The target is the UPF0235 protein M673_02905 from Aureimonas: MLLSVRLTPRASSDRVDGIELSPDGWRIEARVRAVPEKGLANEALIRLLAEALGVPKSTLSLASGSKGREKRVRFAGDETSLGHALRAHPCFRPAGIA

The starting design is a 73-residue minibinder: HSLSEEEKEELEKLMEEIKKEYDIKVDRFIVVLPMKPKSEEERKEKRRERKELSAEIEELYREYNEARERLEQ

In silico complex, binder last:
């Protein structure tokens, strides 16, 4: 499964800002403190997503977008269980319909 | 001026109904998203279903928030 991530580097915090379900798949907005150089922001993104979704870091990898803000992150695991974790996240849009 | 108690109760019931439909649509979407099509016709039909679900989810979210905003007046 591929996750589409819009990443903001050099932020004041490491945080998932939004999760939404689109016709083409899951879309995530995230921010990290790490600088974009030398893959540091990408490494921070993988740690952030693993923590936020409750999955091992080894199940997540960068599939594309090493230089840009638009990233594709591959998940290797139970895709339906990941979908439920994404839906349960406080930033899932629309949030507040719980 | 402000909503009556009856109007508040009606709005709360509407929000509960919207929530039920929203949960059904999202759960369906989560189930269908990882499905892999076996043909070009199936790919197009699944893409259409995903677009319809996404639009319905967005509309239900909008309706819910409109009701909540009225309740908070």
């Amino acid at each position: 499964m591929l996750l589409s991530v819009r990443l903001t580097p050099r932020a004041s915090s490491d945080r998932v800002d939004g999760i939404e379900l689109s016709p083409d798949g899951w879309r995530i907005e995230a921010r990290v403190r790490a600088v974009p150089e030398k893959g540091l922001a990408n490494e921070a993104l993988i740690r952030l997503l693993a923590e936020a979704l409750g999955v091992p870091k080894s199940t997540l990898s960068l599939a594309s977008g090493s230089k840009g803000r638009e990233k594709r992150v591959r998940f290797a695991g139970d895709e339906t269980s990941l979908g439920h974790a994404l839906r349960a996240h406080p930033c899932f849009r629309p949030a507040g319909i719980a | 001026h402000s909503l009556s108690e009856e109007e508040k109760e009606e709005l709360e019931k509407l929000m509960e109904e919207i929530k039920k439909e929203y949960d059904i649509k999202v759960d369906r979407f989560i189930v269908v998203l990882p499905m892999k099509p076996k043909s070009e016709e199936e790919r197009k039909e699944k893409r259409r279903e995903r677009k319809e679900l996404s639009a319905e989810i967005e509309e239900l979210y909008r309706e819910y928030n409109e009701a909540r905003e009225r309740l908070e007046q």

The site spans the target's strand residues L21 and W26, the S22–G25 loop between them, a helix carrying E79, G83, H84 and R87, and the C-terminal stretch around P94 and I97. The binder's first helix lays V26, F29, I30 and L33 across this surface, while its D23 and D27 form salt bridges with target R87. Its second helix meets target P23 through R50, K51 and S54, and the C-terminal stretch through Y61 and Y64.

All structures and effects here come from a structural model, so they are plausible predictions that no experiment has checked.

## Mutant 1: E72->A

E72->A is predicted to impair binding relative to the starting design, our first running best. E72 sits at the end of the binder's second helix and has no stable contact with the target, yet the mutant cannot be placed reliably. The contacts do not explain this.

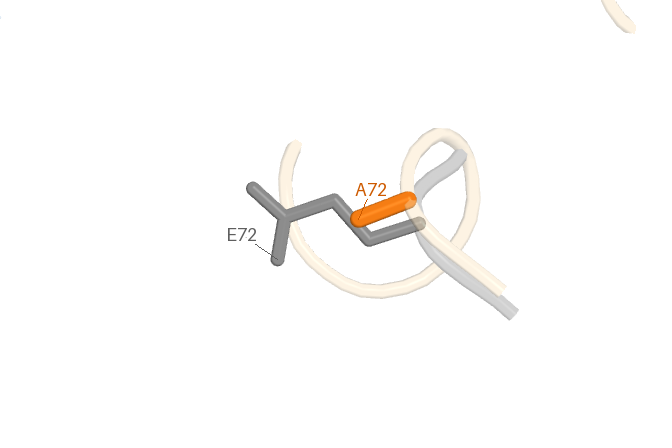
E72->A overlaid on the earlier pose, with no target residue near enough to draw; close-ups show old side chains in gray, new ones in orange and target residues in blue. Dashes in these pictures mark polar contacts in a single prediction; the description keeps to bonds found in a majority of the models.

## Mutant 2: V26->M

The model expects V26->M to impair binding. Valine in the first helix rests against target R87. Methionine is longer and more flexible, but the binding mode becomes uncertain, so its contacts in this setting are unknown.

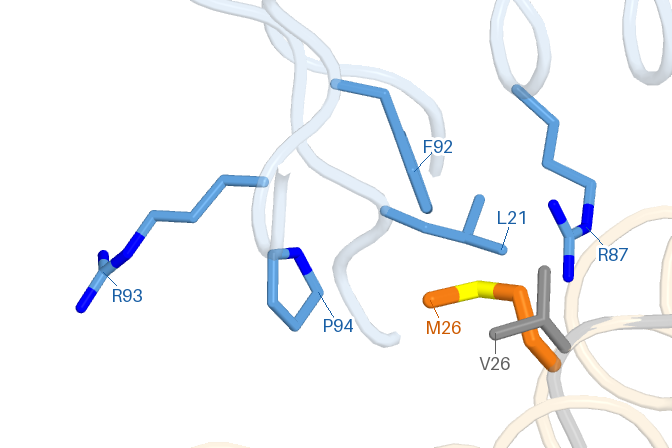
V26->M overlaid on the earlier pose, with target L21, R87, F92, R93 and P94.

## Mutant 3: F29->N

With F29->N, predicted binding is impaired. The phenylalanine ring covers target L21 and S22, and the mutant has no dependable docked position. A small polar amide is probably a poor substitute for a broad nonpolar face beside a leucine.

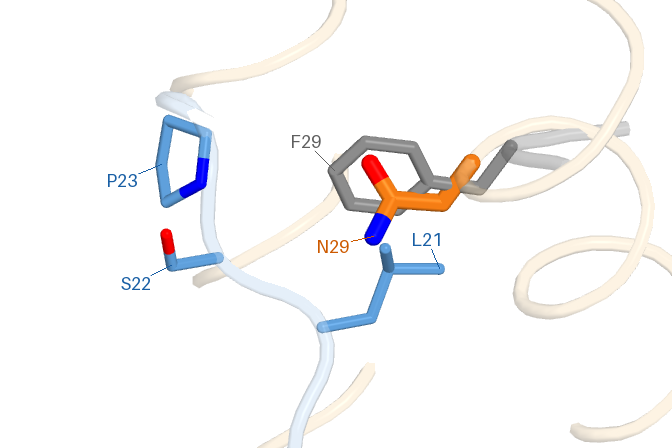
F29->N overlaid on the earlier pose, with target L21, S22 and P23.

## Mutant 4: Y22->W, V26->I, Y64->Q

Together, Y22->W, V26->I and Y64->Q are predicted to impair binding. Binder Y22 donates a hydrogen bond to the backbone of target P94 and, like Y64, touches target I97, while V26 meets target R87. Losing both tyrosines may loosen this end of the interface, but the pose is unresolved and no single mutation can be blamed.

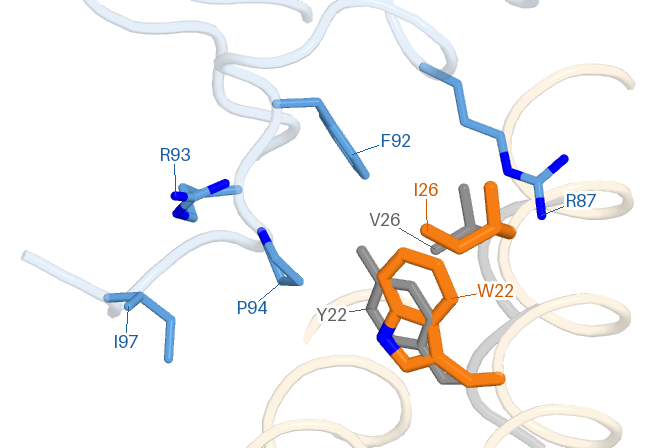
Y22->W and V26->I, with target R87, F92, R93, P94 and I97.

## Mutant 5: I30->L

I30->L is predicted to impair binding. The isoleucine nestles among target W26, G83, H84 and R87, and with leucine the model finds no convincing pose. The two side chains are equally large and both nonpolar, which suggests that the position of the branch matters.

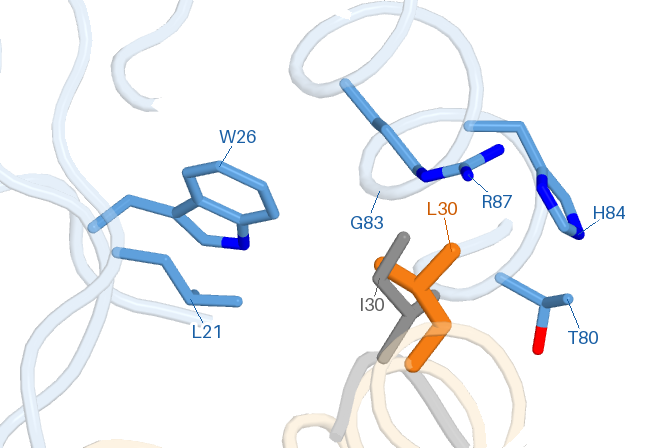
I30->L, with target L21, W26, T80, G83, H84 and R87.

## Mutant 6: L33->V

Impaired binding is the prediction for L33->V. Leucine, near the end of the first helix, lies against target G25 and W26, whereas the valine mutant docks ambiguously. Branching close to the backbone may suit this helical position poorly. The starting design remains the running best.

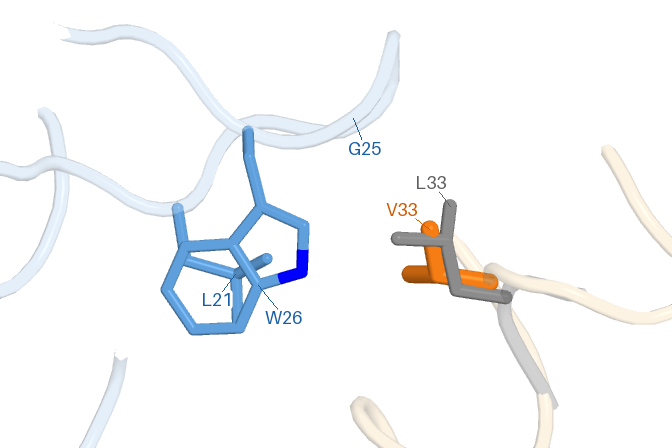
L33->V, with target L21, G25 and W26.

## Mutant 7: L33->N

L33->N is predicted to improve binding greatly, and becomes the running best. Where leucine pressed against target G25 and W26, asparagine only grazes them and target M1. Binder F29 trades target S22 for G25, K36 gains a salt bridge with target E79, and R47 reaches target P23 as S54 leaves it.

The benefit seems indirect, with the binder settling differently on the site. Size alone cannot explain it, since valine is also smaller than leucine. Polarity or the lack of a branch near the backbone may count.

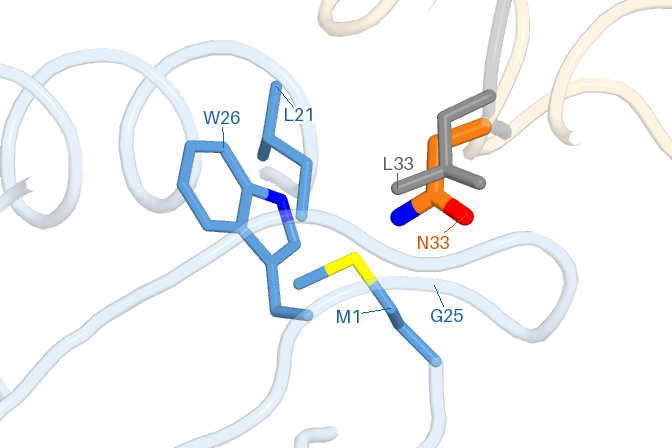
L33->N, with target M1, L21, G25 and W26.

## Mutant 8: Y61->E

Y61->E leaves predicted binding about unchanged, and is not kept. Tyrosine in the second helix touches target P94 and A95, while glutamate retains only P94. The aromatic ring appears dispensable here.

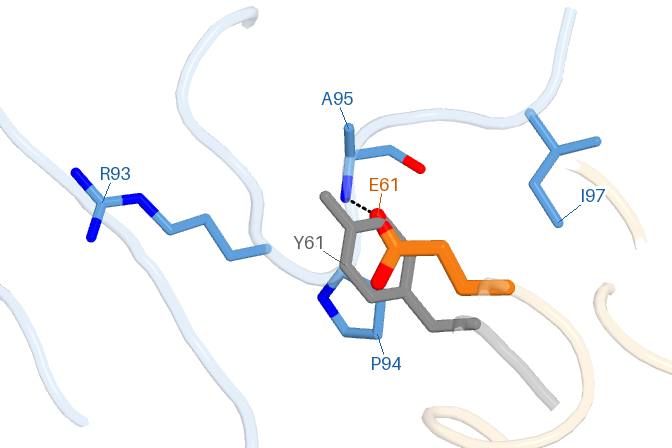
Y61->E, with target R93, P94, A95 and I97.

## Mutant 9: V26->M, S54->V, Y61->E

Combining V26->M, S54->V and Y61->E is predicted to improve binding greatly, and all three enter the running best. Methionine keeps the valine's contacts with target R87 and F92 and extends to target L21. V54 meets target L21 and S22 as serine did, but with a nonpolar surface. E61 again touches target P94 without A95, and the salt bridge from binder K36 to target E79 disappears.

Y61->E was neutral alone, so better burial of target L21 by the other two is a reasonable guess, though their shares cannot be separated. V26->M was unfavorable in the starting design, so its value apparently depends on its neighbors.

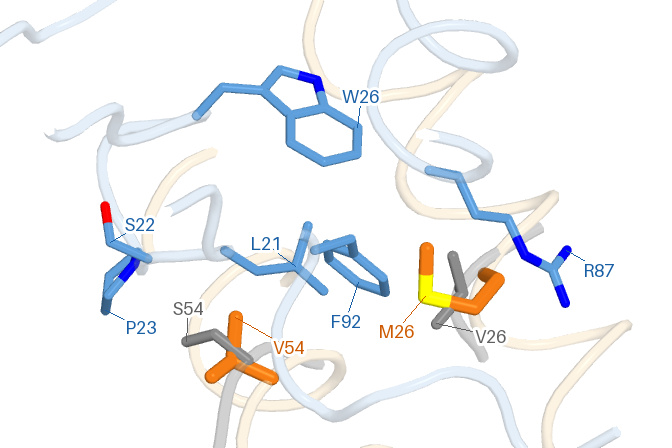
V26->M and S54->V, with target L21, S22, P23, W26, R87 and F92.

## Mutant 10: M26->N, F29->T, I30->P

M26->N, F29->T and I30->P together are predicted to impair binding severely. The original residues form a continuous nonpolar face over target L21, W26, F92 and the helix from T80 to R87. The mutant has no trustworthy pose. It makes that face smaller and more polar and puts a proline inside a helix, and either could be responsible.

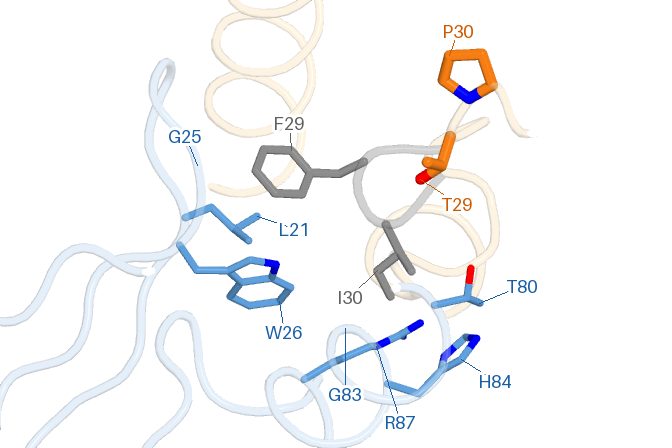
I30->P and F29->T overlaid on the earlier pose, with target L21, G25, W26, T80, G83, H84 and R87.

## Mutant 11: K19->L, Y22->V, K36->A

The set K19->L, Y22->V and K36->A is expected to impair binding sharply. Binder positions 19 and 22 still touch target I97, and loop position 36 has no lasting contact before or after. Farther away, binder D27 loses its salt bridge with target R87, and R50 its hydrogen bond to the backbone of target D24. The binder may sit differently as a whole, but the responsible mutation is not isolated.

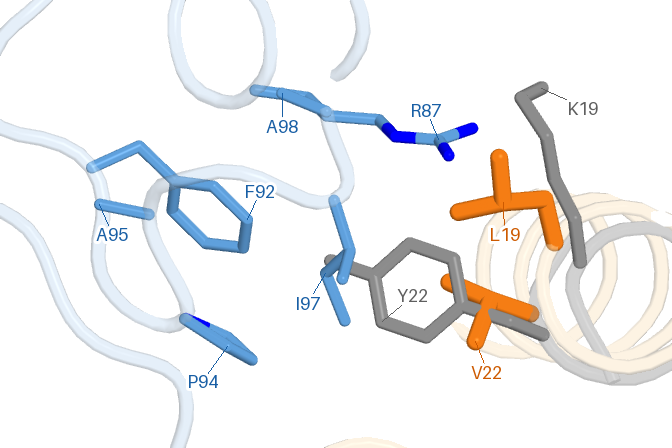
Y22->V and K19->L, with target R87, F92, P94, A95, I97 and A98.

## Mutant 12: I30->S

For I30->S, the model predicts impaired binding. Isoleucine now contacts target T80, G83, H84 and R87, none of which serine holds, and binder E61 also loses target P94. Glycine leaves room on the target helix, and serine is probably too short and polar to fill it.

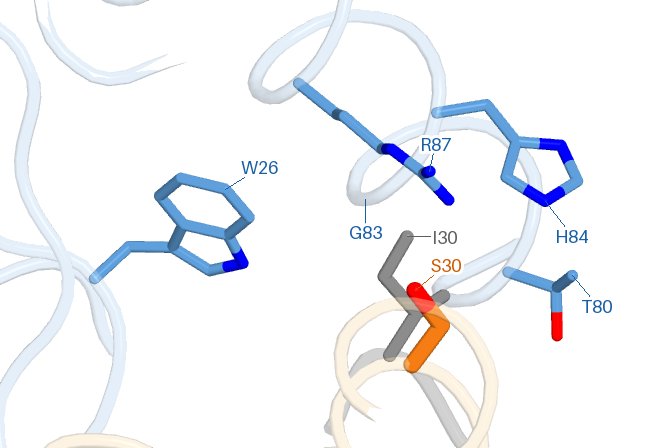
I30->S, with target W26, T80, G83, H84 and R87.

## Mutant 13: I30->V

I30->V is also predicted to impair binding. Valine keeps target G83 and H84 but falls short of T80 and R87. Taken with the leucine and serine mutants, this suggests that the spot needs both the reach and the branching of isoleucine.

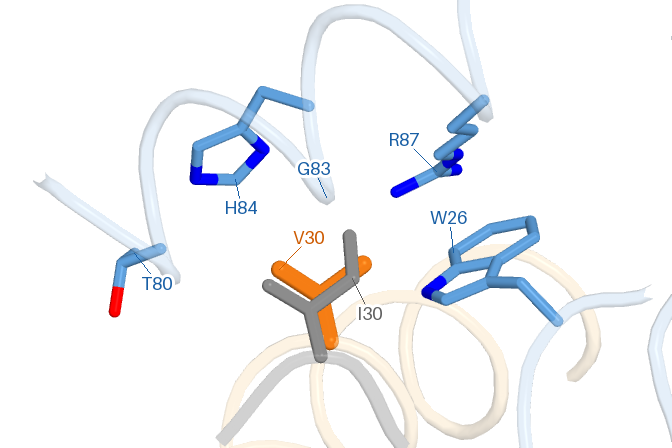
I30->V, with target W26, T80, G83, H84 and R87.

## Mutant 14: R50->M

R50->M is predicted to improve binding and joins the running best. Arginine in the second helix hydrogen-bonds to the backbone of target P23 and D24 and lies against both, while methionine simply rests on P23. Binder V54 shifts from target L21 to P23, and R47 gives up P23 and its salt bridge with target D24. Nonpolar cover for the proline ring seems worth more than these polar links, which must compete with water.

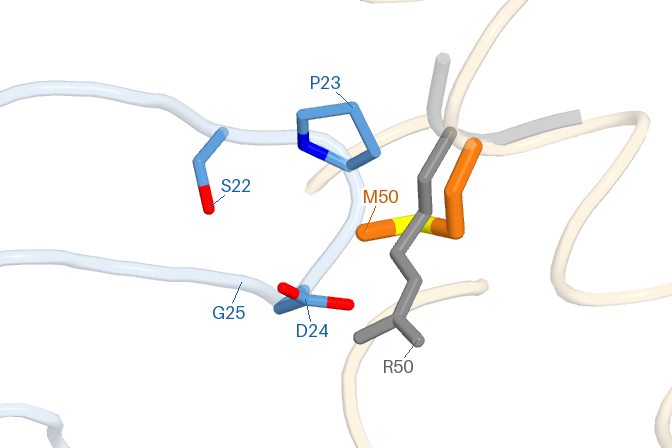
R50->M, with target S22, P23, D24 and G25.

## Mutant 15: P34->H

A large impairment of binding is predicted for P34->H. Proline, in the loop after the binder's first helix, touches target M1 and E79, but histidine keeps only E79. Binder I30 loses target R87, although V54 regains target L21. The rigid proline may both cover M1 and hold the end of the helix in place.

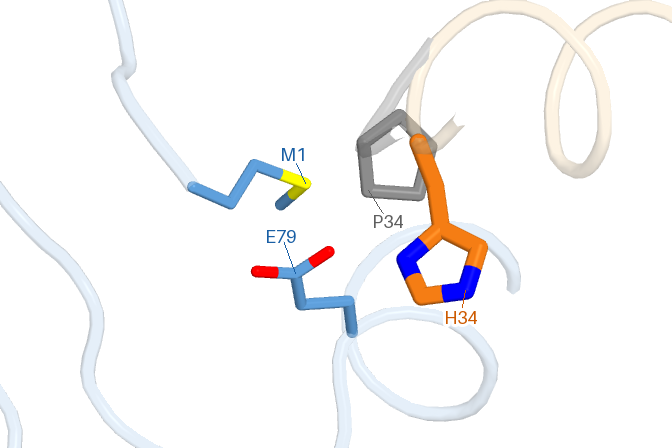
P34->H, with target M1 and E79.

## Mutant 16: R47->K, R48->K, K51->V

R47->K, R48->K and K51->V, all in the second helix, make little difference to predicted binding and are not carried forward. K47 forms a salt bridge with target D24 that arginine lacks, position 48 stays out of contact, and V51 touches target P23 as lysine did. The added charge pair brings no evident net benefit.

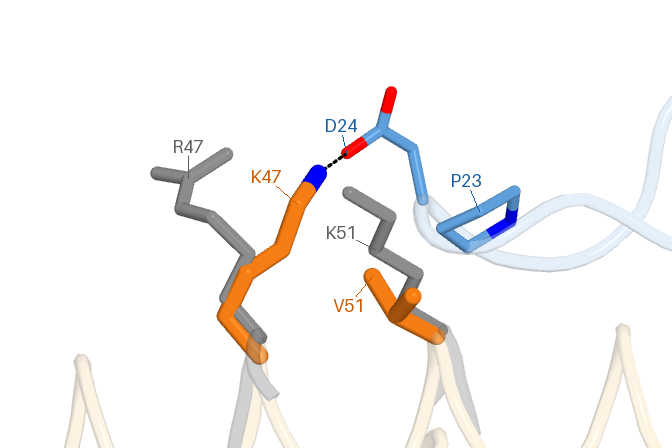
K51->V and R47->K, with target P23 and D24.

## Mutant 17: R47->K

On its own, R47->K is predicted to leave binding essentially the same, so the running best stands. Neither side chain holds a steady contact with the target. The salt bridge to target D24 does not recur, suggesting that it is marginal or depends on the accompanying mutations.

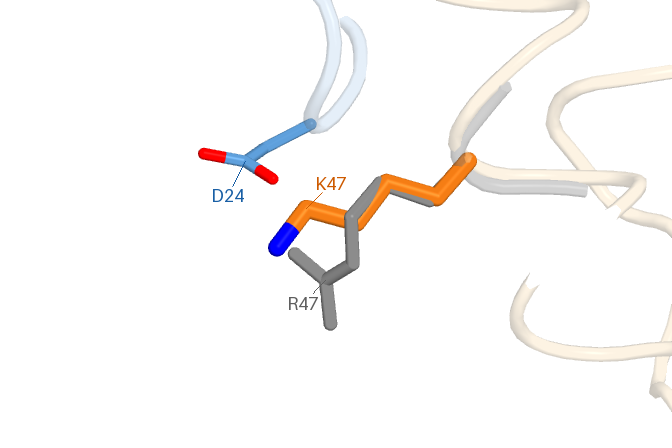
R47->K, with target D24.

## Mutant 18: P34->A

P34->A is predicted to impair binding. Alanine loses target M1 and only brushes E79. Binder K36 picks up a salt bridge with target E79, but I30 again loses target R87. A larger and a smaller replacement share these losses, pointing to proline's shape and backbone constraint as the likely reason.

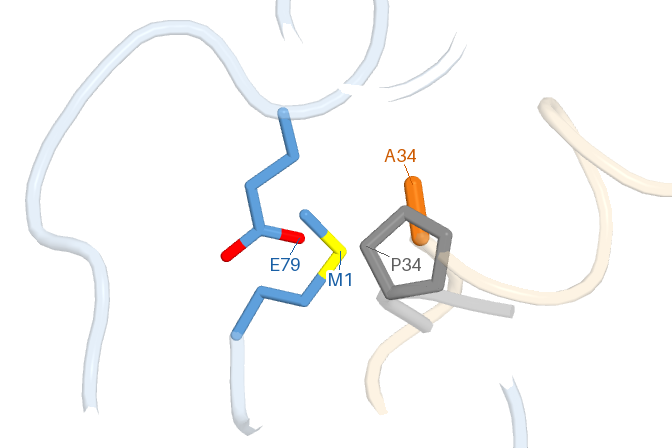
P34->A, with target M1 and E79.

## What the target wants

The best design overall is mutant 14, which carries V26->M, L33->N, R50->M, S54->V and Y61->E. It has a confidently modelled interface and is predicted to bind far better than the starting design.

Its sequence is: HSLSEEEKEELEKLMEEIKKEYDIKMDRFIVVNPMKPKSEEERKEKRREMKELVAEIEELEREYNEARERLEQ

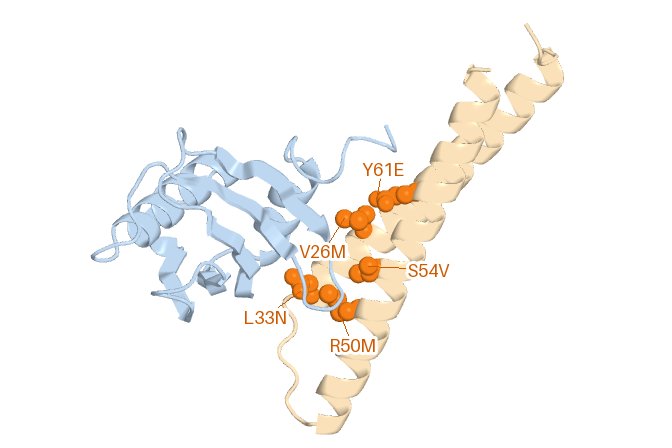
The final complex, with the target in pale blue, the binder in pale orange and the side chains that differ from the start as orange spheres.

The predictions favor a nonpolar center on the binder's first helix: M26 against target L21, R87 and F92, F29 over target L21, G25 and W26, and isoleucine specifically at position 30, against the target helix around G83. Beside them, binder D23 and D27 pair with target R87. Position 33 does best as a lightly touching asparagine, followed by proline at 34 against target M1 and E79.

On the second helix, the model favors nonpolar M50 and V54 around target P23, with I57 on target L21. At the far end, binder K19, Y22 and Y64 surround target I97. E61 pairs with target R93 and R68 hydrogen-bonds to the backbone of target G96, though neither link is shown to be necessary.

The predictions argue against shrinking or reshaping binder I30, replacing P34, putting valine at 33, or exchanging F29 for a small polar residue. Both multiple mutants that replace binder Y22 also fare poorly. Extra salt bridges to target D24 or E79 are no reliable route to better predicted binding, and are not worth a loss of fit at the center.